Mutating a nanobody against Hymenolepis diminuta LAMTOR5

The target was late endosomal/lysosomal adaptor and MAPK and MTOR activator 5 (LAMTOR5) from the tapeworm Hymenolepis diminuta, or possibly one domain of it. The site combined a helical face with neighboring strands and loops.

Target sequence: MEEELKKQLEQTFAQGKDTAIQCLDSTGLPLSTIGKCSVEASKLLSAIYRHAQLVTDAEGEKPPVVVLERERSRILITQSGGYITAVYRNNSE

Starting nanobody (VHH) sequence: QVQLQESGGGLVQAGGSLRLSCAASGSISSSDQVGWYRQAPGKQREFVAISYGERNHYAGSVKGRFTISRDNAKNTVYLQMNSLEPEDTAVYYCNVNYDYRGYWGQGTQVTVSA

Backbone model:
């Protein structure tokens, strides 16, 4: 299980668009991580995603994708296979 | 603008070793994320190794054989490749990420013959 997850993260990370990627459980605990991430931010990202699920759950068939957009970077948060995945990317030049 | 220049590639027999170097034109701090990627002909680029702070992370296919290191005083990143296999044949690229802004080198060819 953990090694399958790591392989999936490695495939996504290999595209070179991501500076970091992490898989979190529902409490925000990192299960697998590639790249530079803050542990404190992981709990907040999980909480953000859980609240987004509550807003959208009654209306959608698929879990939401949350995008936190900043001037030079963004974080994409999604759910797959019971895990929350956060993908960190630079806004390209 | 930071420029990255890889060196140390070449032809080597299976079981051999190579050390790749990546010289950066700008400073690299211990908190900056550095990494190596590779791309074989006809295949997708794949992650090889990254380093930030006290942590190193390796792709499963190279773990135990490759070692990433850096000399921040020289603004240089290294990849020591041991026990090379023909499947390691690829163009190897250096990457340095500063505060979510990343730079890439032009690549160096590594060819491992059986």
């Amino acid at each position: 299980m953990e090694e399958e997850l790591k392989k999936q993260l490695e495939q996504t990370f290999a595209q070179g668009k991501d500076t970091a990627i992490q898989c979190l459980d529902s409490t925000g605990l990192p299960l697998s991580t590639i790249g530079k991430c803050s542990v404190e931010a992981s709990k907040l990202l999980s909480a953000i995603y859980r609240h987004a699920q509550l807003v959208t759950d009654a209306e959608g068939e698929k879990p939401p994708v949350v995008v936190l957009e900043r001037e030079r970077s963004r974080i994409l948060i999604t759910q797959s296979g019971g895990y929350i995945t956060a993908v960190y990317r630079n806004n390209s030049e | 603008q930071v420029q990255l220049q890889e060196s140390g590639g070449g032809l080597v027999q299976a079981g051999g070793s190579l050390r790749l170097s990546c010289a950066a034109s700008g400073s690299i701090s211990s908190s900056d994320q550095v990494g190596w990627y590779r791309q074989a002909p006809g295949k997708q680029r794949e992650f090889v190794a990254i380093s930030y702070g006290e942590r190193n992370h390796y792709a499963g296919s190279v773990k135990g054989r490759f070692t990433i290191s850096r000399d921040n005083a020289k603004n240089t990143v290294y990849l020591q490749m041991n026990s090379l296999e023909p499947e390691d044949t690829a163009v190897y690229y250096c990457n340095v990420n500063y505060d979510y802004r990343g730079y890439w080198g032009q690549g160096t060819q590594v060819t491992v013959s059986a």

On the target, the helical part of the site included Glu10, Phe13 and Ala14. Strands supplied Thr19, Thr33, Ile34, Ser73 and Asn90, and loops supplied Gly16, Gly35, Lys36, Arg72, Ser92 and Glu93. Numbering runs sequentially along each chain and follows no antibody scheme.

All structures and binding effects here were computed, and none was tested by experiment. Each variant was built on the best design so far, the current lead, and compared with it. The first lead was the starting nanobody, which could not be placed on the target with confidence.

Variant 1. With S31D in CDR1 and Y52W in CDR2 engineered into the binder, the target was predicted to find it an essentially unchanged partner. The mutations added a negative charge and enlarged an aromatic ring, but the placement stayed uncertain, so neither could be tied to a contact. The starting sequence remained the lead.

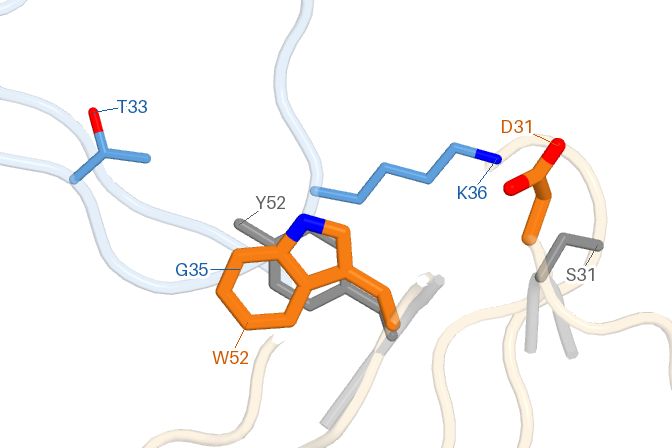
Binder mutations S31D and Y52W near target Thr33, Gly35 and Lys36, with old side chains in gray, new ones in orange and target residues in blue. Throughout, dashed lines are the polar contacts of just the one model drawn; the description keeps to bonds found in a majority of the models.

Variant 2. The expectation for Y52N in CDR2 with Y100E in CDR3 was that they weakened binding. Two aromatic rings gave way to a small amide and an acid, reducing the surface available for packing. With no reliable pose before or after, that was only a possible cause, and the pair was dropped.

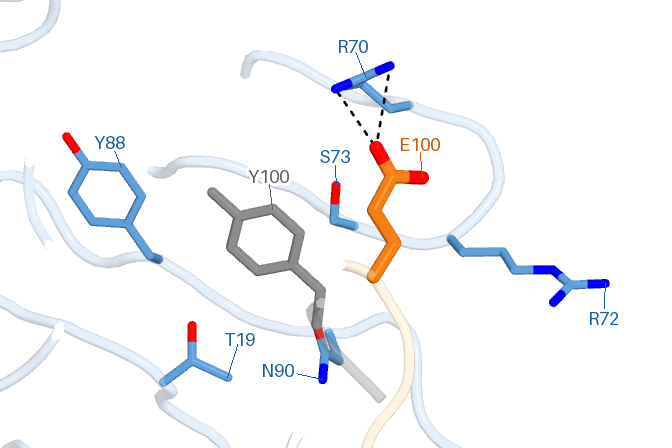
Binder mutation Y100E with target Thr19, Arg70, Arg72, Ser73, Tyr88 and Asn90.

Variant 3. Carrying Q33T in CDR1 and Y100T in CDR3, the binder was predicted to bind worse than the current lead. Threonine is short and branched, with neither the reach of glutamine nor the flat face of tyrosine. The models offered no dependable contacts to show which loss mattered, and neither mutation was kept.

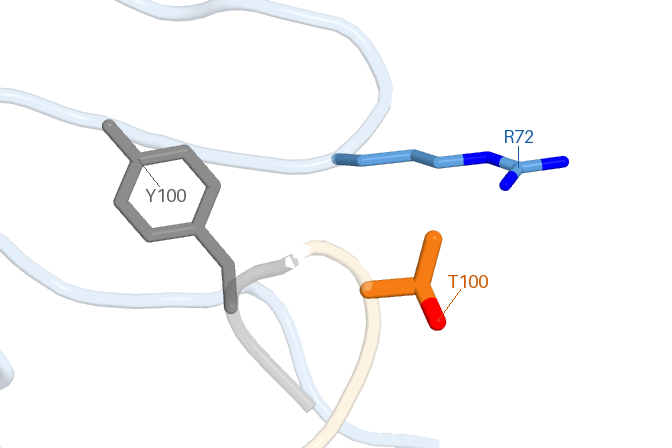
Binder mutation Y100T and target Arg72, with the old binder overlaid on the new pose.

Variant 4. For Y100I with G102S, both in CDR3, the computed verdict was detrimental. Isoleucine kept position 100 hydrophobic without a ring, while serine removed some of glycine's backbone freedom. The pose was still unresolved, and the lead stood.

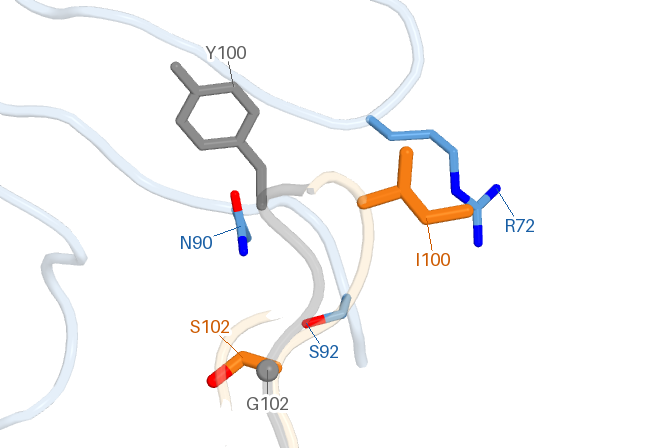
Binder mutations Y100I and G102S with target Arg72, Asn90 and Ser92, the old binder superposed on the new pose.

Variant 5. S31A and Q33G in CDR1 left the nanobody a weaker binder in the prediction. Both removed polar groups, and glycine may also have loosened the loop. No trustworthy interface was available to test that reading, and the mutations were discarded.

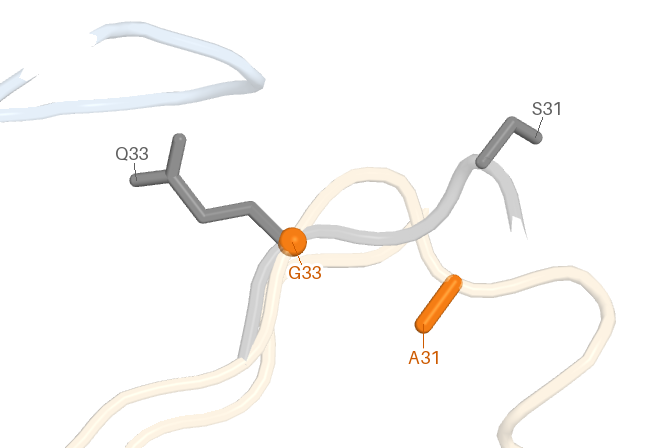
Binder mutations S31A and Q33G, with the old binder overlaid on the new pose and no target residue near enough to draw.

Variant 6. On this prediction, N97R with G102Y would have made binding weaker. The pair put much more bulk and a positive charge into CDR3. It gave no settled pose that could explain the result and was not carried forward.

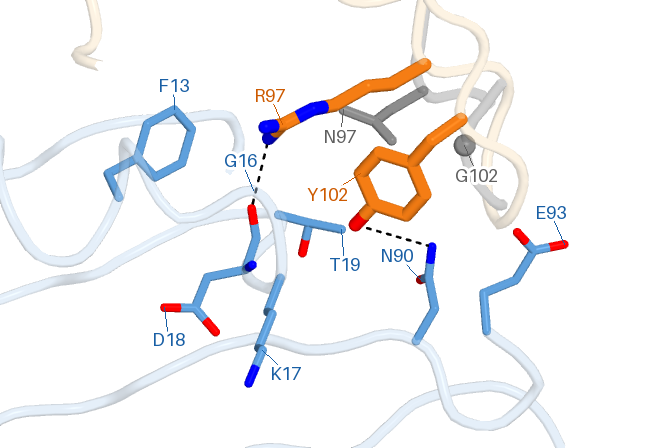
Binder mutations N97R and G102Y with target Phe13, Gly16, Lys17, Asp18, Thr19, Asn90 and Glu93.

Variant 7. With S31D in CDR1 and A59V in CDR2 built in, the target was expected to hold the binder about as tightly as before. Contacts could now be read: the backbone of binder Asp31 hydrogen-bonded to target Lys36, and binder Val59 grazed target Glu10. That bond did not use the new carboxylate, and valine has little to offer an acid. The lead did not change.

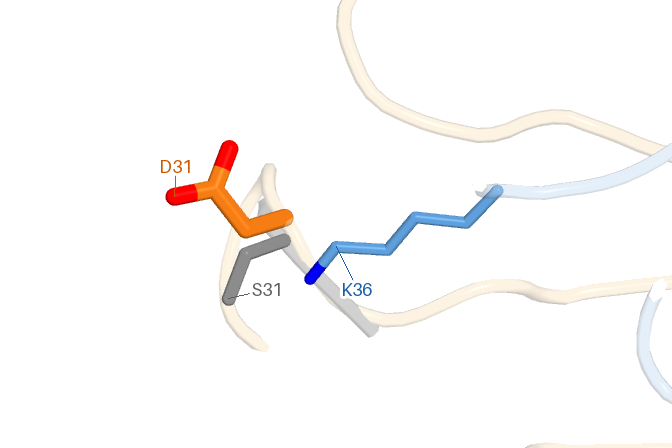
Binder mutation S31D beside target Lys36.

Variant 8. The estimate for Y52F in CDR2 with Y100L in CDR3 was that they weakened binding. Both positions stayed hydrophobic but lost their hydroxyls, and position 100 also lost its ring. As with the lead, the placement was too uncertain to assign a cause. The pair was set aside.

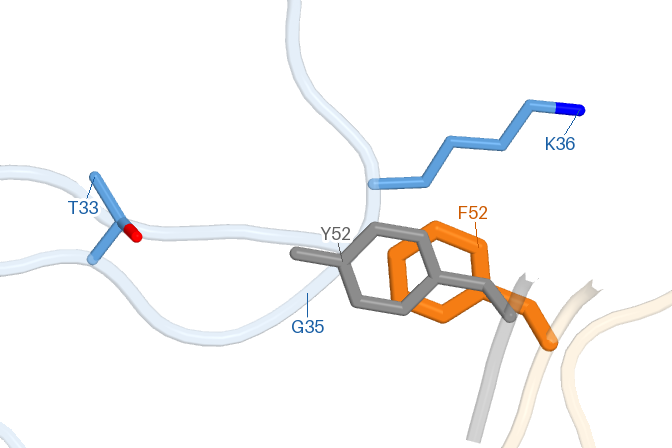
Binder mutation Y52F with target Thr33, Gly35 and Lys36.

Variant 9. Carrying Y52R and Y100F, the binder was modeled as binding worse than the current lead. CDR2 gained a positive charge, while CDR3 lost only a hydroxyl. Without a credible pose or a single-mutation variant, the two effects could not be separated, and neither mutation was retained.

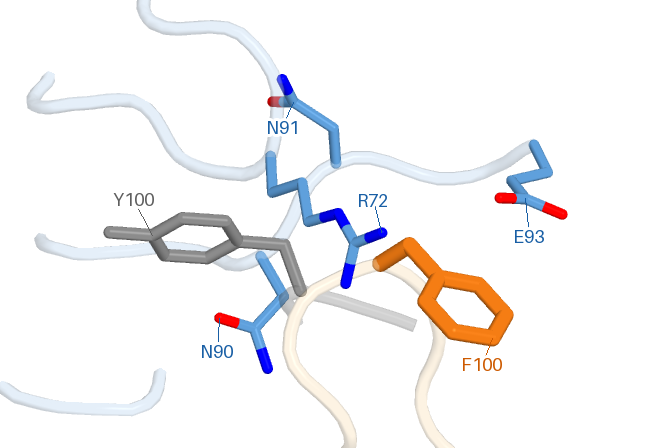
Binder mutation Y100F with target Arg72, Asn90, Asn91 and Glu93, the old binder superposed on the new pose.

Variant 10. For Y100S with R101S in CDR3, the predicted effect was inconsequential. A pose emerged in which binder Ser100 just brushed target Ser73 and binder Ser101 made no lasting contact. The earlier variants that replaced Tyr100 had all fared worse, so removing Arg101 may have offset a cost here, although serine at 100 was never tested alone. The starting sequence stayed in the lead.

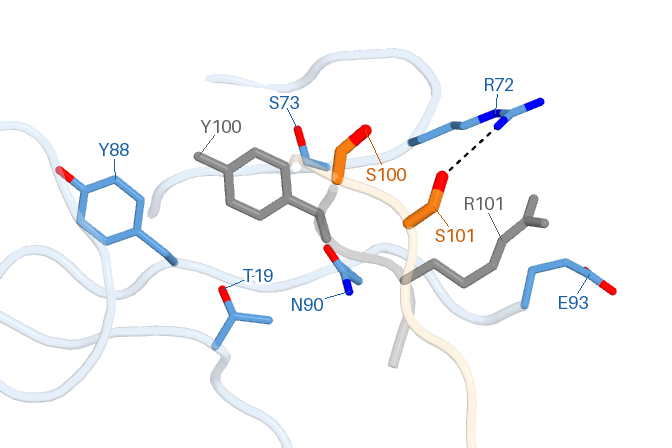
Binder mutations Y100S and R101S with target Thr19, Arg72, Ser73, Tyr88, Asn90 and Glu93.

Variant 11. R101Q and G102T in CDR3 made the nanobody a far stronger binder in the prediction. Where the lead had no dependable pose, binder Gln101 now hydrogen-bonded to target Ser92 and binder Thr102 to target Asn90. Neutral groups that both donate and accept hydrogen bonds plausibly suited this polar patch, and losing Arg101 may have eased repulsion from target Arg72. The credit belonged to the pair, and this variant became the current lead.

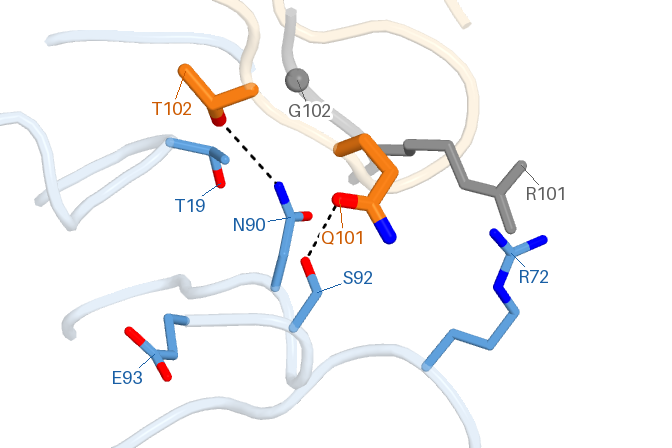
Binder mutations R101Q and G102T with target Thr19, Arg72, Asn90, Ser92 and Glu93.

Variant 12. On this prediction, Y52Q with H57Y in CDR2 would have made binding stronger. Binder Tyr52 had lain against target Gly35 and Lys36 and hydrogen-bonded to the Gly35 backbone, whereas Gln52 kept only the packing on Lys36. Binder His57 had merely skimmed target Glu10, Thr33 and Ile34, but Tyr57 rested on Ile34 and Gly35 and took over the bond to the Gly35 backbone.

Elsewhere, binder Tyr37 gained packing on target Gly16, binder Phe47 on target Ile34, and binder Tyr100 on target Asn90. Binder Ser31 and Gln33 lost hydrogen bonds with target Lys36, and binder Asn97 left target Thr19. The gain may therefore have come from a reseating of the whole nanobody. Both mutations entered the lead.

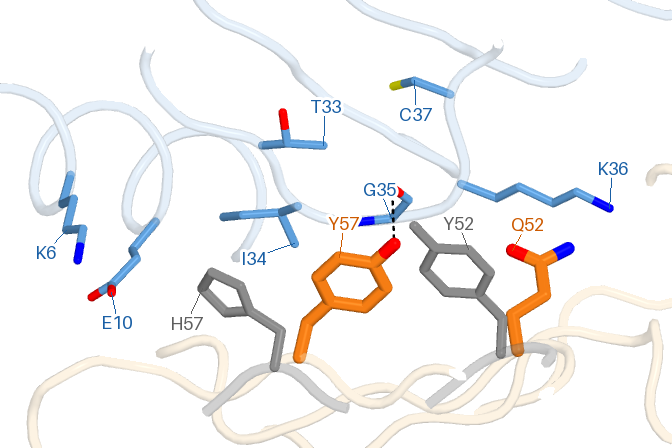
Binder mutations Y52Q and H57Y with target Lys6, Glu10, Thr33, Ile34, Gly35, Lys36 and Cys37.

Variant 13. With Y57F in CDR2 and Y100R in CDR3 introduced, the target was predicted to find the binder a looser partner. Binder Phe57 still packed on target Ile34 and Gly35 but had no hydroxyl to bond to the Gly35 backbone. Binder Tyr100 had covered target Arg72, Ser73 and Asn90. Arg100 instead packed on Arg72 and Glu93, forming a salt bridge with Glu93 but bringing its charge close to that of Arg72.

The backbones of binder Tyr98 and Asp99 gained hydrogen bonds to target Asn90, while Asp99 lost its backbone bond to target Arg72. The missing hydroxyl, the repulsion or both probably outweighed the new contacts. Variant 12 remained the lead.

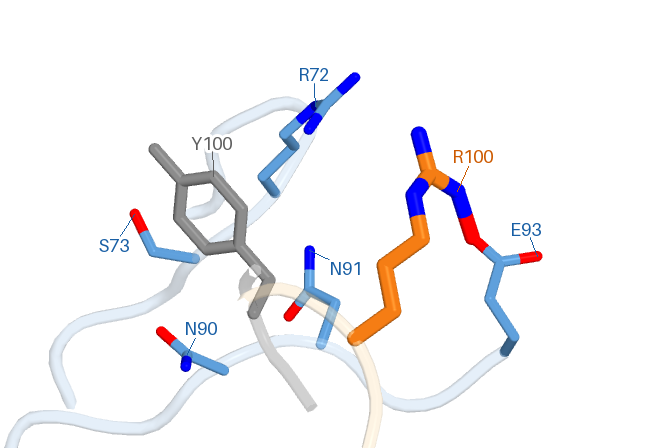
Binder mutation Y100R with target Arg72, Ser73, Asn90, Asn91 and Glu93.

Variant 14. The expectation for A59N in CDR2 with Q101P in CDR3 was that they weakened binding greatly. In the lead, binder Ala59 lightly touched target Glu10, and binder Gln101 hydrogen-bonded to target Glu93. After the mutations, the binder could no longer be reliably placed. Proline removes the side-chain amide and restricts the backbone, which made it the likelier cause, though Asn59 could not be excluded. Both were dropped.

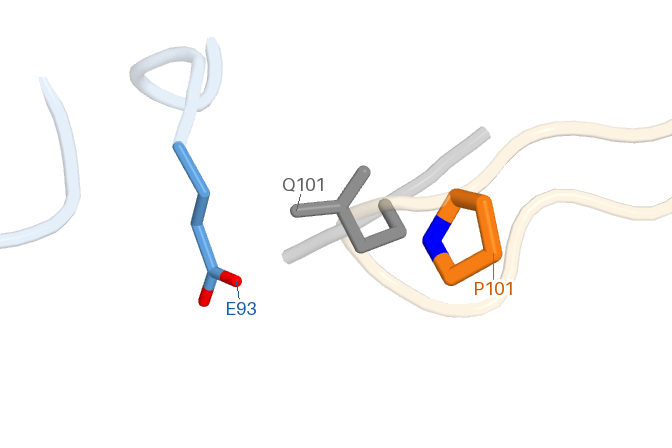
Binder mutation Q101P beside target Glu93.

Variant 15. Carrying N56I and Y57H in CDR2, the binder was computed to bind worse than the current lead. Position 56 had no stable target contact as either residue. Unlike in variant 11, binder His57 packed on target Ile34 and Gly35 and bonded to the Gly35 backbone, just as Tyr57 had. The only contact lost was that of binder Tyr37 with target Gly16, so the contacts explained little of the decline. The lead was unchanged.

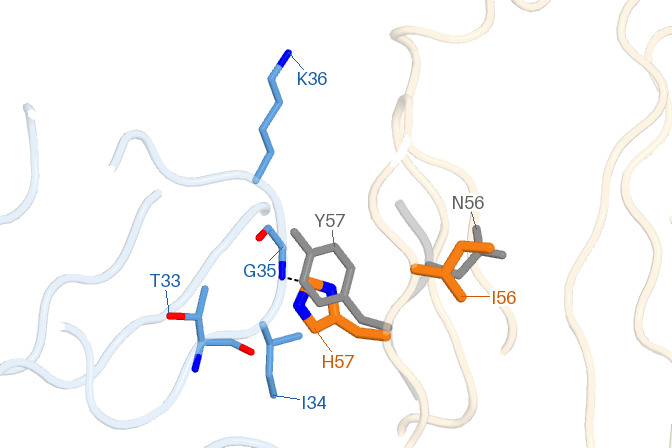
Binder mutations N56I and Y57H with target Thr33, Ile34, Gly35 and Lys36.

Variant 16. For Y57Q with Y58F in CDR2, the computed verdict was beneficial. Binder Gln57 gave up the tyrosine's packing on target Gly35 but stayed against Ile34, and it hydrogen-bonded to the target backbone at Thr33 as well as Gly35. A flexible amide is a good match for exposed peptide groups along a strand. Binder Tyr58 had only grazed target Glu10, and Phe58 made similarly slight contact with Lys6 and Glu10. This pointed to Gln57 as the main contributor, although it was not tested alone. Both mutations were kept.

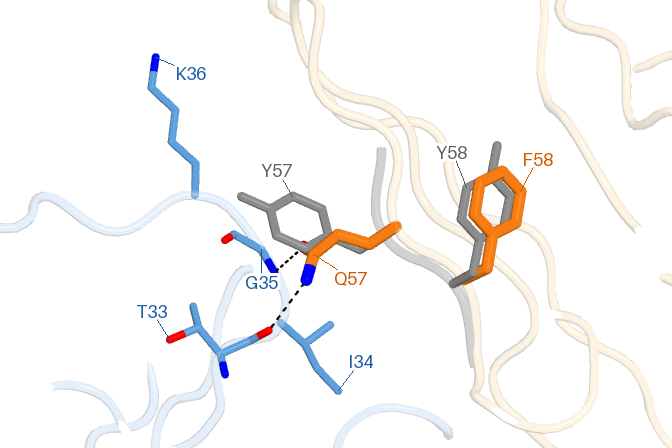
Binder mutations Y57Q and Y58F with target Thr33, Ile34, Gly35 and Lys36.

Variant 16 was the best design overall. It differed from the start by Y52Q, H57Q, Y58F, R101Q and G102T, and was predicted to bind far better, with an interface modeled at moderate confidence.

Final nanobody sequence: QVQLQESGGGLVQAGGSLRLSCAASGSISSSDQVGWYRQAPGKQREFVAISQGERNQFAGSVKGRFTISRDNAKNTVYLQMNSLEPEDTAVYYCNVNYDYQTYWGQGTQVTVSA

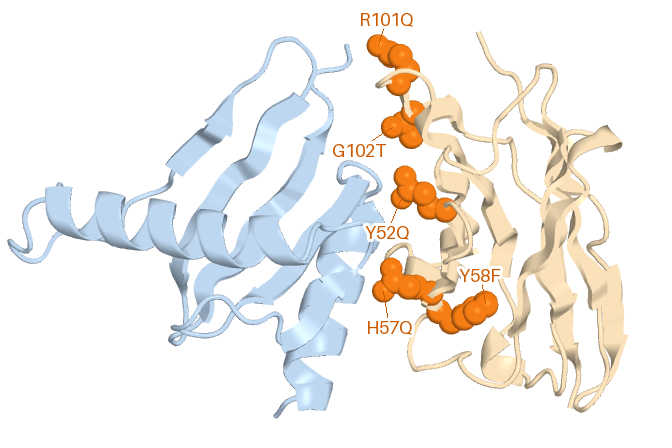
The final complex, with the target in pale blue, the binder in pale orange and side chains that differ from the start as orange spheres.

The predictions favored a binder that covered the target's nonpolar patch with aromatic and aliphatic side chains. Binder Tyr37, Phe47 and Ile50 together covered target Phe13, Ala14 and Ile34, and binder Trp104 lay on target Gly16. Around them, binder Arg45 bonded to the target backbone at Ala14 and Gln15, the backbone of binder Gly60 bonded to target Glu10, and binder Gln33 and Asn97 met target Thr19. Much of this surface was framework that was never mutated, so its importance was inferred from the model alone.

Along target Thr33 to Lys36, the predictions favored side chains able to hydrogen-bond to backbone. Glutamine at binder position 57 featured in the best design, with binder Arg55 also bonding to target Gly35 and binder Gln52 resting on target Lys36. Such a bond was not enough by itself, as the His57 of variant 15 showed.

In CDR3, the favored arrangement was an acid at 99 to form a salt bridge with target Arg72, tyrosine at 100 to cover target Arg72, Ser73 and Asn90, and neutral polar residues at 101 and 102. The Gln101 and Thr102 pair brought the largest predicted gain, although its hydrogen bonds did not persist in the final model, where Gln101 simply packed on target Ser92. The predictions argued against positive charge beside target Arg72, proline at binder position 101, a purely nonpolar ring at 57 and most replacements of Tyr100, though each of these cautions rested on paired mutations.